The target was the alpha-ketoglutarate-dependent dioxygenase AlkB from Gilvimarinus.

Target sequence: MIDRDGRAVHFGQWLPDHEASNYFDVLRDTLRWEQNLISMYGKTVPIPRLNAWYGDAGSRYQYSGASFTPFPWTPELFALKQQLERFSHCRFNSVLANLYRDGNDSVAWHSDDEPELGPEPAIASVSLGQTRRFTLKHKRDKQQVALDLAHGDLLLMTGALQKNWVHQLAKTRSAHRPRINLTFRWVYPKS

Starting minibinder: MSSLSENIMKSLAKQHVGNKNFKIEEVEVDGEKKFFAVKADATPEQVEEAKKAAEEQYKEFNQ

In silico complex, binder last:
């Protein structure tokens, strides 16, 4: 638990094992997992994980004139959204799903601090599958807090956490099974 | 149809390679538009090389 310059609360087995396993199997097989590419210094490489974006249809993709739209909620993702909203008393209109295929997939140090998330985003992170170590680091004094996010766990991040902390999911040789992370957020539309 | 917004893709790129400025480019693969991040200062020639590489990688991923 973090309650300093933001708040992070870890709920172990927030979903019972059976429910978590049912969600894992369905989401692994039905979400539209995509590879994302970065090109720099003459090389084009994949980001070391797969992503899928689901949520409410919004007007912001109309500004781009492009196909930048989340897929509509699936029944499973919508049920989780409702359960999270009842539990957390927060509202969510978006979920970014992340698939870490094994321990070679990762995410480097960052904050979820994009302007469209607002100044103090409430973020609900549901973990399914392989337990992975998730680390938060305070931006100024470098205090670290490590959490093992296991199958069915919820991490609720609120307050000034994204302003004052970075987080990562490091590569590891000990993870051989896939992990799905569902990151529920409220995305404000562009005006 | 891509499932990710331009801002999400820029965030993913920043998360992977740090504090660099990126722009989002598009490529068509099998009748679908796909997107990739490239350094904001990339020349048109560098963008075209990156498009070809991205097209190949997206096709390989789909197999």
């Amino acid at each position: 638990m973090i309650d300093r310059d933001g708040r992070a609360v870890h709920f172990g087995q927030w979903l019972p094992d059976h429910e978590a396993s049912n969600y894992f199997d369905v989401l692994r097989d039905t979400l539209r997992w995509e590879q994302n590419l970065i090109s720099m210094y003459g090389k084009t490489v994949p980001i070391p994980r797969l992503n899928a974006w689901y949520g409410d249809a919004g007007s912001r993709y109309q500004y781009s004139g492009a196909s930048f739209t989340p897929f509509p909620w699936t029944p499973e993702l919508f049920a989780l959204k409702q359960q999270l909203e009842r539990f957390s008393h927060c509202r969510f209109n978006s979920v970014l799903a992340n698939l870490y295929r094994d321990g070679n997939d990762s995410v480097a140090w960052h904050s979820d601090d994009e302007p469209e998330l607002g100044p103090e985003p409430a973020i609900a992170s549901v973990s399914l599958g392989q337990t992975r170590r998730f680390t938060l680091k305070h931006k100024r004094d470098k205090q670290q807090v490590a959490l093992d996010l296991a199958h069915g766990d919820l991490l609720l991040m609120t307050g000034a956490l994204q302003k004052n902390w970075v987080h990562q999911l490091a590569k590891t040789r000990s993870a051989h099974r896939p992990r799905i992370n569902l990151t529920f957020r409220w995305v404000y539309p562009k005006s | 149809m891509s499932s990710l917004s331009e801002n999400i893709m820029k965030s993913l790129a920043k998360q992977h390679v740090g504090n660099k400025n990126f722009k989002i480019e598009e490529v068509e693969v099998d009748g679908e538009k796909k997107f990739f991040a490239v350094k904001a200062d990339a020349t048109p020639e560098q963008v075209e090389e990156a498009k070809k590489a991205a097209e190949e990688q997206y096709k390989e991923f789909n197999q």

Every structure and binding effect described here was computed, and none was measured.

The starting design was our first template, meaning the best binder so far, and the first mutant was p.Leu4Ile/p.Glu6Asp/p.Phe35Trp. Leu4, in the binder's first helix, had rested on the target's Trp53, while Glu6 grazed the target's Phe68 and Phe35 packed against it. This mutant was predicted to bind more weakly than the template. It had no reliable pose, so we could not trace the loss to any one mutation.

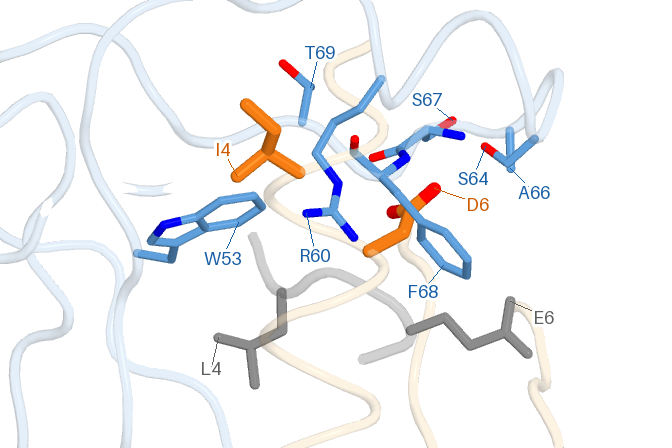
Mutations p.Leu4Ile/p.Glu6Asp on the template's pose near target Trp53 and Phe68, with old side chains gray, new ones orange and target residues blue. Here and below, any dashes link polar atoms that lie close in one sampled model; only those that persist from model to model count as bonds in the text.

Next came p.Ser3Met, in the binder's opening loop, where serine had made no lasting contact. Once it was in the sequence, predicted affinity was lower. Methionine found no steady partner either, and although the binder's Met9 picked up the target's Asn36, the contacts did not explain the decline.

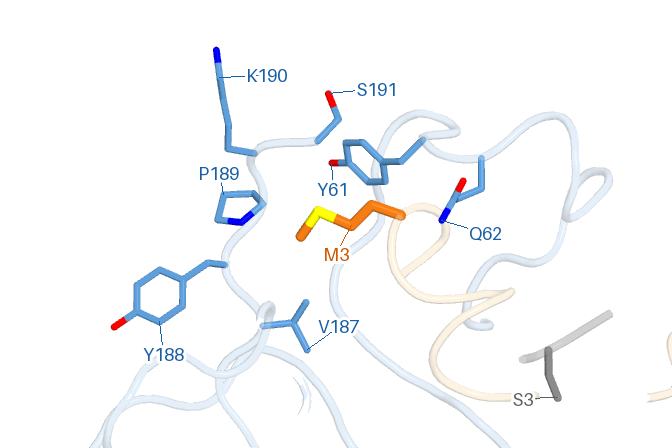
Mutation p.Ser3Met near target Tyr61 and Lys190, with the template laid onto the new pose.

In the binder's second helix, p.Gln57Ala removed a glutamine that had packed on the target's Leu37 and hydrogen-bonded to the backbone of its Thr44. This mutant was expected to bind more weakly. Its placement was uncertain, but a methyl group has neither glutamine's reach nor its amide, which probably mattered.

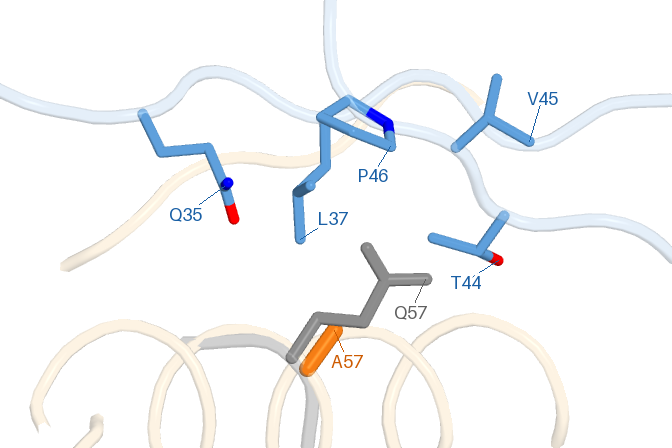
Mutation p.Gln57Ala on the template's pose, beside target Leu37 and Thr44.

Then we had p.Met1Gln/p.Lys39Glu/p.Phe61Leu. Met1 had lacked a steady partner. Lys39, on the binder's second strand, had paired backbones with the target's Ser39 and touched its Met40, and Phe61 had covered the target's Glu34, Gln35 and Leu50. Under these mutations, modelled binding was worse. Gln1 reached the target's Tyr61 and Tyr63, and Glu39 added a hydrogen bond to the backbone of its Tyr41, but Leu61 kept only Gln35. That shrunken footprint was a plausible cost, though it was not isolated.

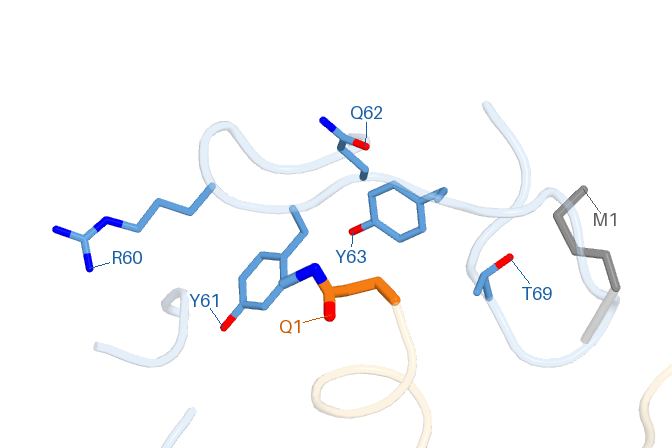
Mutation p.Met1Gln near target Tyr61 and Tyr63, with the template laid onto the new pose.

With p.Val17Phe, a valine in the binder's first helix, lying against the target's Met40, became aromatic. The model suggested lower affinity than before. The ring added the target's Ile38, but the binder's Asn7, Ser11 and Ala13 lost their packing on the target's Glu116, Glu114 and Ile38, respectively. The extra bulk may have nudged the helix out of place.

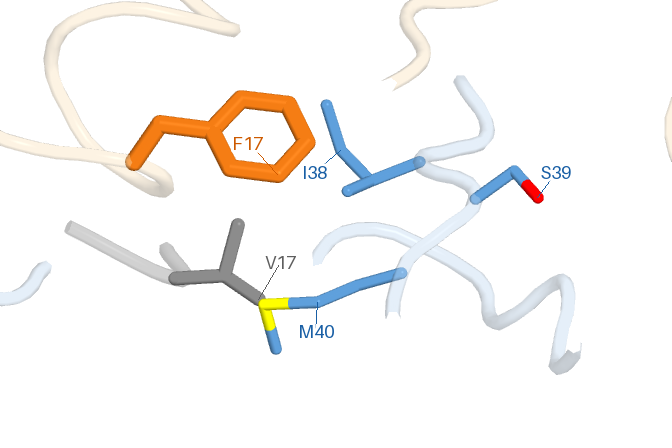
Mutation p.Val17Phe beside target Ile38 and Met40.

The mutation p.Phe61Thr replaced the ring that lay across the target's Glu34, Gln35 and Leu50. Afterwards, the binder was predicted to hold on more loosely than the template. No dependable pose emerged, but a short, polar threonine was presumably unable to cover the same surface.

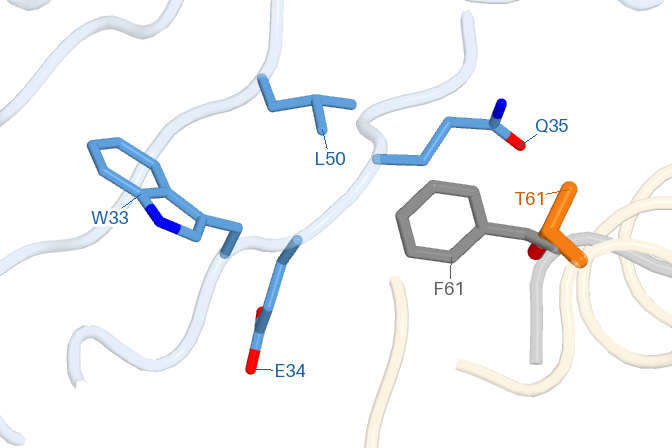
Mutation p.Phe61Thr on the template's pose, near target Glu34, Gln35 and Leu50.

In p.Leu4Pro/p.Ala50Arg/p.Gln57Met, the binder gave up the leucine on the target's Trp53, an alanine that skimmed its Ser39 and Thr44, and the glutamine bonded to Thr44. Predicted binding was weaker than the template's, and the complex could not be placed with confidence. Proline can disturb a helix, arginine needs room, and methionine lacks an amide, so any of them might have contributed.

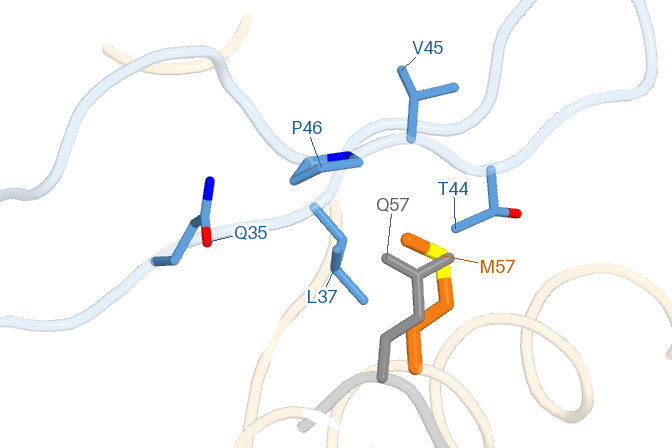
Mutation p.Gln57Met near target Leu37 and Thr44.

We turned to p.Asn7Ser/p.Phe36Leu/p.Ala54Lys. Asn7 had touched the target's Glu116, Phe36 had packed on its Leu37, and Ala54 had just reached its Leu37 and Thr44. With these in place, computed affinity was far lower. There was no trustworthy pose to inspect, although trimming a ring and introducing a long, charged lysine could both have upset the packing around Leu37.

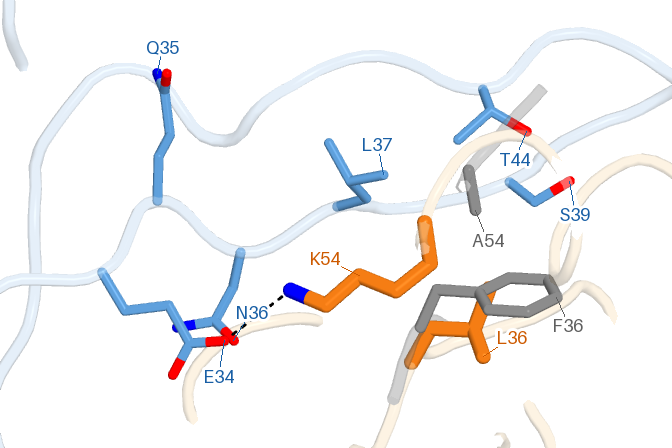
Mutations p.Phe36Leu/p.Ala54Lys near target Leu37, Ser39 and Thr44.

Next, p.Lys39Glu appeared alone, reversing the charge of the strand residue that met the target's Ser39 and Met40. This mutant was expected to bind more tightly, and it became the template. Glu39 lost the backbone bond to Ser39 but packed on the target's Met40 and Tyr41 and hydrogen-bonded to the Tyr41 backbone. The binder's Tyr58 also gained a bond to the backbone of the target's Leu37. These bonds apparently outweighed some lost packing on the target's Ile38 and Pro48. Notice that the earlier triple mutant had masked this benefit.

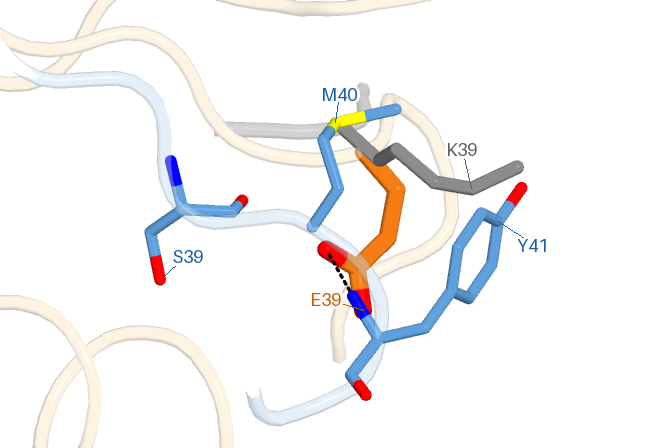
Mutation p.Lys39Glu beside target Ser39, Met40 and Tyr41.

On this template the binder's Met1 lay against the target's Lys190, and p.Met1Gln was now tried alone. Modelled binding was worse. Gln1 only brushed the target's Ser67 and Thr69, and the binder's Tyr58 lost its bond to the target's Leu37, despite gains elsewhere. Methionine may have suited the hydrocarbon stem of Lys190 better than a polar amide did.

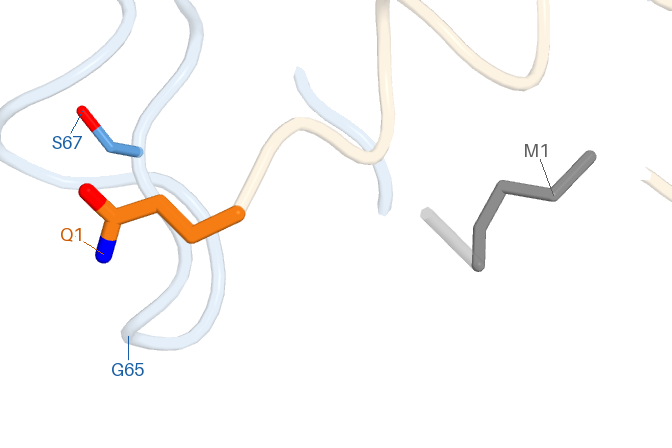
Mutation p.Met1Gln near target Gly65 and Ser67, with the template laid onto the new pose.

Then p.Leu4Gly stripped away the side chain that packed on the target's Trp53. The model suggested higher affinity, and the mutation was carried forward. Glycine scarcely touched Trp53 and nothing new formed, so the contacts did not explain the gain. Perhaps the start of the helix settled more easily without a bulky residue.

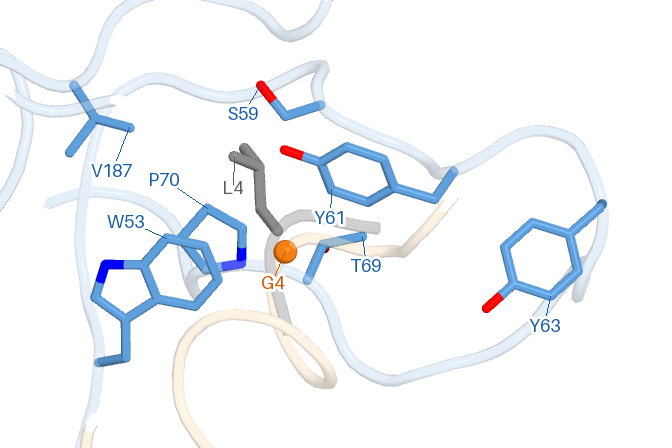
Mutation p.Leu4Gly near target Trp53, Tyr61 and Tyr63.

The mutant p.Leu12Ile/p.His16Phe/p.Glu39Asp altered a leucine on the target's Asn36 and Asn51, a histidine on its Ile38 and Pro48, and the glutamate bonded to its Tyr41. The binder was then predicted to hold on much more loosely. Ile12 traded Asn51 for the target's Ile47 and Leu96, and Phe16 also reached Ile47. Asp39 regained the backbone pairing with the target's Ser39 but lost Met40 and Tyr41. Aspartate may have been too short, though the helix mutations could have shared the blame.

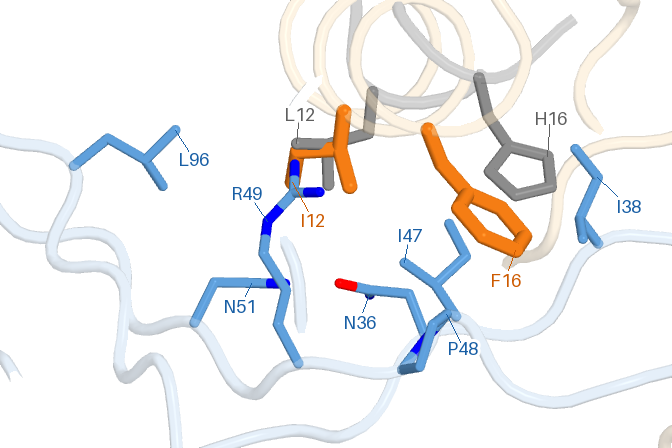
Mutations p.Leu12Ile/p.His16Phe near target Asn36, Ile38, Ile47 and Pro48.

In p.Ser2Met/p.Ile8Leu/p.Lys20Asp, Ser2 had only grazed the target's Lys190, Ile8 had packed on its Trp53, and Lys20 had no steady contact in this template. The mutant was predicted to bind more strongly, and all three mutations entered the template. Leu8 kept Trp53 and added the target's Leu96, while Met2 and Asp20 found no lasting partners and the binder's Lys14 lost a salt bridge to the target's Glu114. A better hydrophobic fit at position 8 was a reasonable guess, but no mutant isolated it.

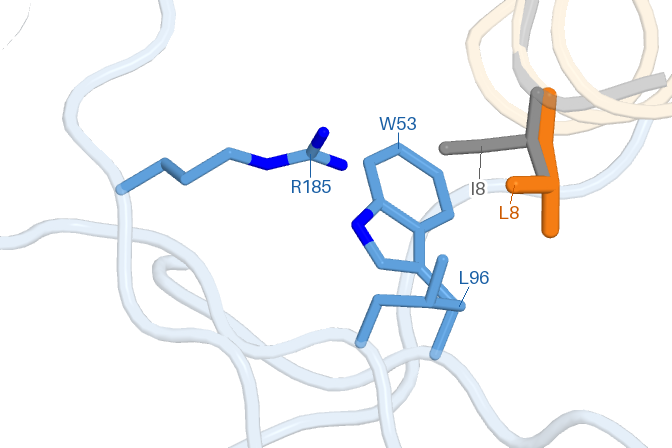
Mutation p.Ile8Leu beside target Trp53, Leu96 and Arg185.

With p.Gln57Leu, we returned to the glutamine that packed on the target's Leu37 and Thr44 and bonded to the Thr44 backbone. Once leucine was in, predicted affinity was lower. It kept the packing but could not make the hydrogen bond. The binder's Ala37 also lost its backbone bond to the target's Leu37, and its Lys34 lost a salt bridge to the target's Glu34. As with alanine, the missing amide seemed to matter.

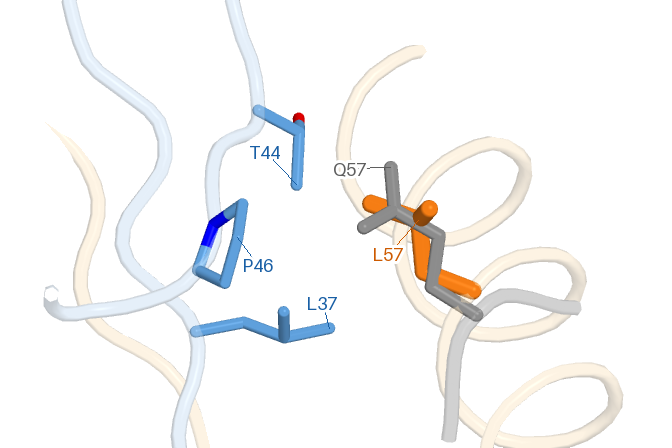
Mutation p.Gln57Leu beside target Leu37, Thr44 and Pro46.

Next was p.Met9Arg/p.Val17Ile/p.Lys33Gly. Met9 had lain on the target's Asn36, Val17 now only skimmed its Ile38 and Met40, and Lys33 had packed on its Phe68. This mutant was expected to bind far more weakly. Arg9 moved to the target's Phe68 and bonded to its Ser67 backbone, Ile17 packed on Ile38 and Met40, and Gly33 had no steady contact. The binder's Gln57 bond and Lys34 salt bridge both disappeared, suggesting that the new contacts came at the expense of established ones.

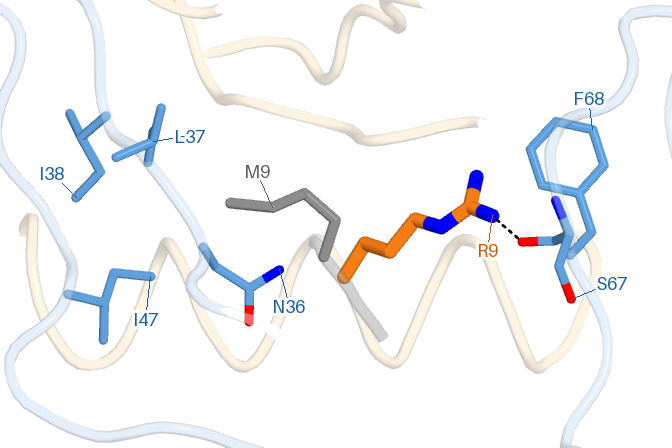
Mutation p.Met9Arg among target Asn36, Ser67 and Phe68.

The mutation p.Phe61Tyr added just a hydroxyl to the ring on the target's Glu34, Gln35 and Leu50. Under it, computed binding was worse. Tyrosine kept Gln35 but exchanged Glu34 and Leu50 for the target's Leu37, and the binder lost its Lys34 salt bridge and its Ala37 backbone bond to Leu37. The site apparently had no comfortable place for the hydroxyl.

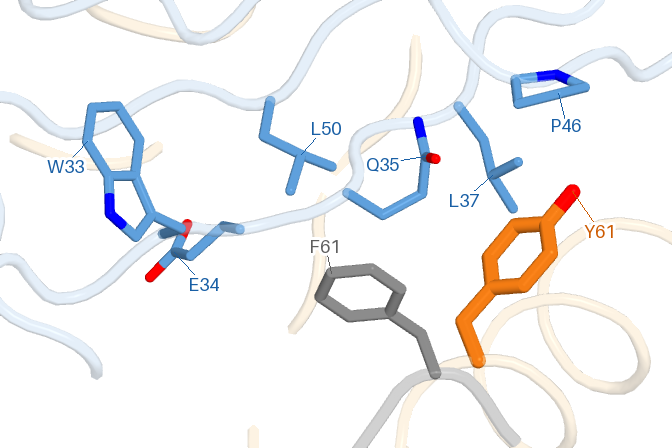
Mutation p.Phe61Tyr near target Glu34, Gln35, Leu37 and Leu50.

Then came p.Gln15Ala/p.Val17Trp/p.Gln57Phe. Gln15 had hydrogen-bonded to the target's Arg49 and packed on its His110, Val17 had sat lightly by its Ile38 and Met40, and Gln57 had held its Thr44 backbone. The model suggested much lower affinity. Ala15 kept only His110, Trp17 spread over the target's Ile38, Ser39 and Met40, and Phe57 lay on its Gln35, Leu37 and Pro46. Both glutamine bonds were gone, as were the bonds from the binder's Ala37 and Tyr58 to Leu37. Added bulk seemed a poor substitute for them.

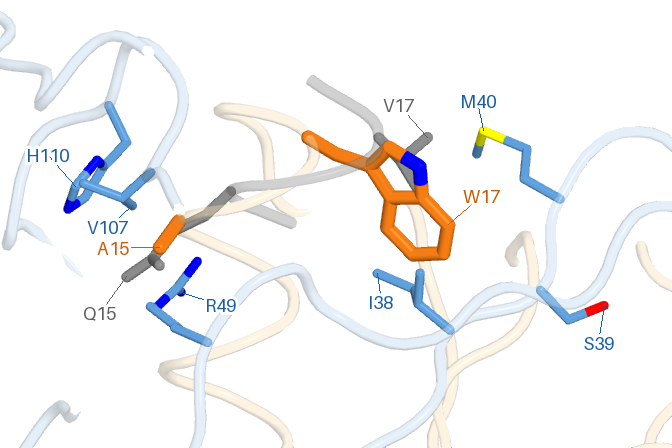
Mutations p.Gln15Ala/p.Val17Trp near target Ile38, Met40, Arg49 and His110.

In p.Glu32Asp/p.Glu39Val/p.Phe61Lys, the binder's Glu32 had sat near the like-charged Glu34 of the target, Glu39 had engaged the target's Met40 and Tyr41, and Phe61 had covered its Glu34, Gln35 and Leu50. The predicted hold was far looser than the template's. Asp32 no longer approached Glu34, but Lys61 hardly met the target. Val39 kept Met40 and paired with the target's Ser39 backbone while losing Tyr41. The losses at positions 39 and 61 probably outweighed any relief of repulsion.

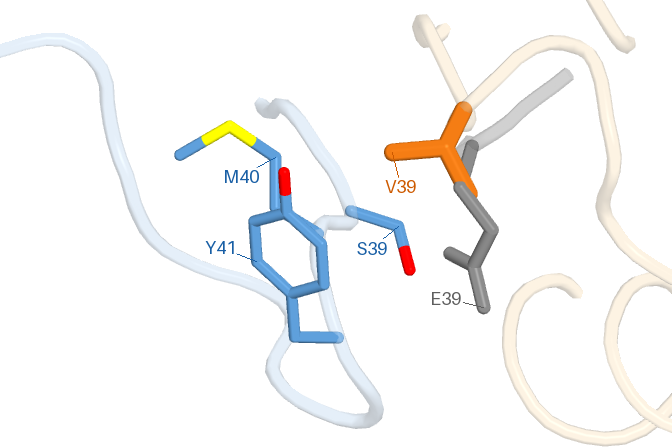
Mutation p.Glu39Val beside target Ser39, Met40 and Tyr41.

The best design overall therefore carried p.Ser2Met/p.Leu4Gly/p.Ile8Leu/p.Lys20Asp/p.Lys39Glu. It was predicted to bind far better than the starting design, with a confidently modelled interface.

Final minibinder: MMSGSENLMKSLAKQHVGNDNFKIEEVEVDGEKKFFAVEADATPEQVEEAKKAAEEQYKEFNQ

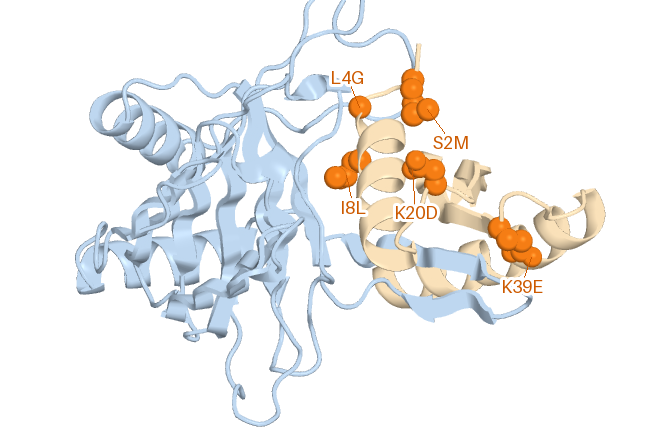
The final complex, with the target pale blue, the binder pale orange and side chains that differ from the start as orange spheres.

So what did this target want? The predictions favored a binder strand running along the target's Leu37 to Tyr41, with Phe36 packing, Ala37 pairing backbones, and a glutamate at 39 reaching Tyr41. Nearby, the binder's Lys34 formed a salt bridge with the target's Glu34. In the second helix, they favored glutamine at 57 for the target's Thr44 backbone, Tyr58 on its Leu37, and plain phenylalanine at 61 across its Glu34, Gln35 and Leu50.

At the binder's other end, they favored methionine at 1 and glycine at 4. The best design also set Leu8 on the target's Trp53 and Leu96, Met9 and Leu12 on its Asn36, Gln15 on its Arg49 and His16 on its Ile38, though none of these was tested alone. The predictions argued against enlarging Val17, replacing Phe61, or trading the hydrogen bonds at 39 and 57 for hydrophobic packing alone.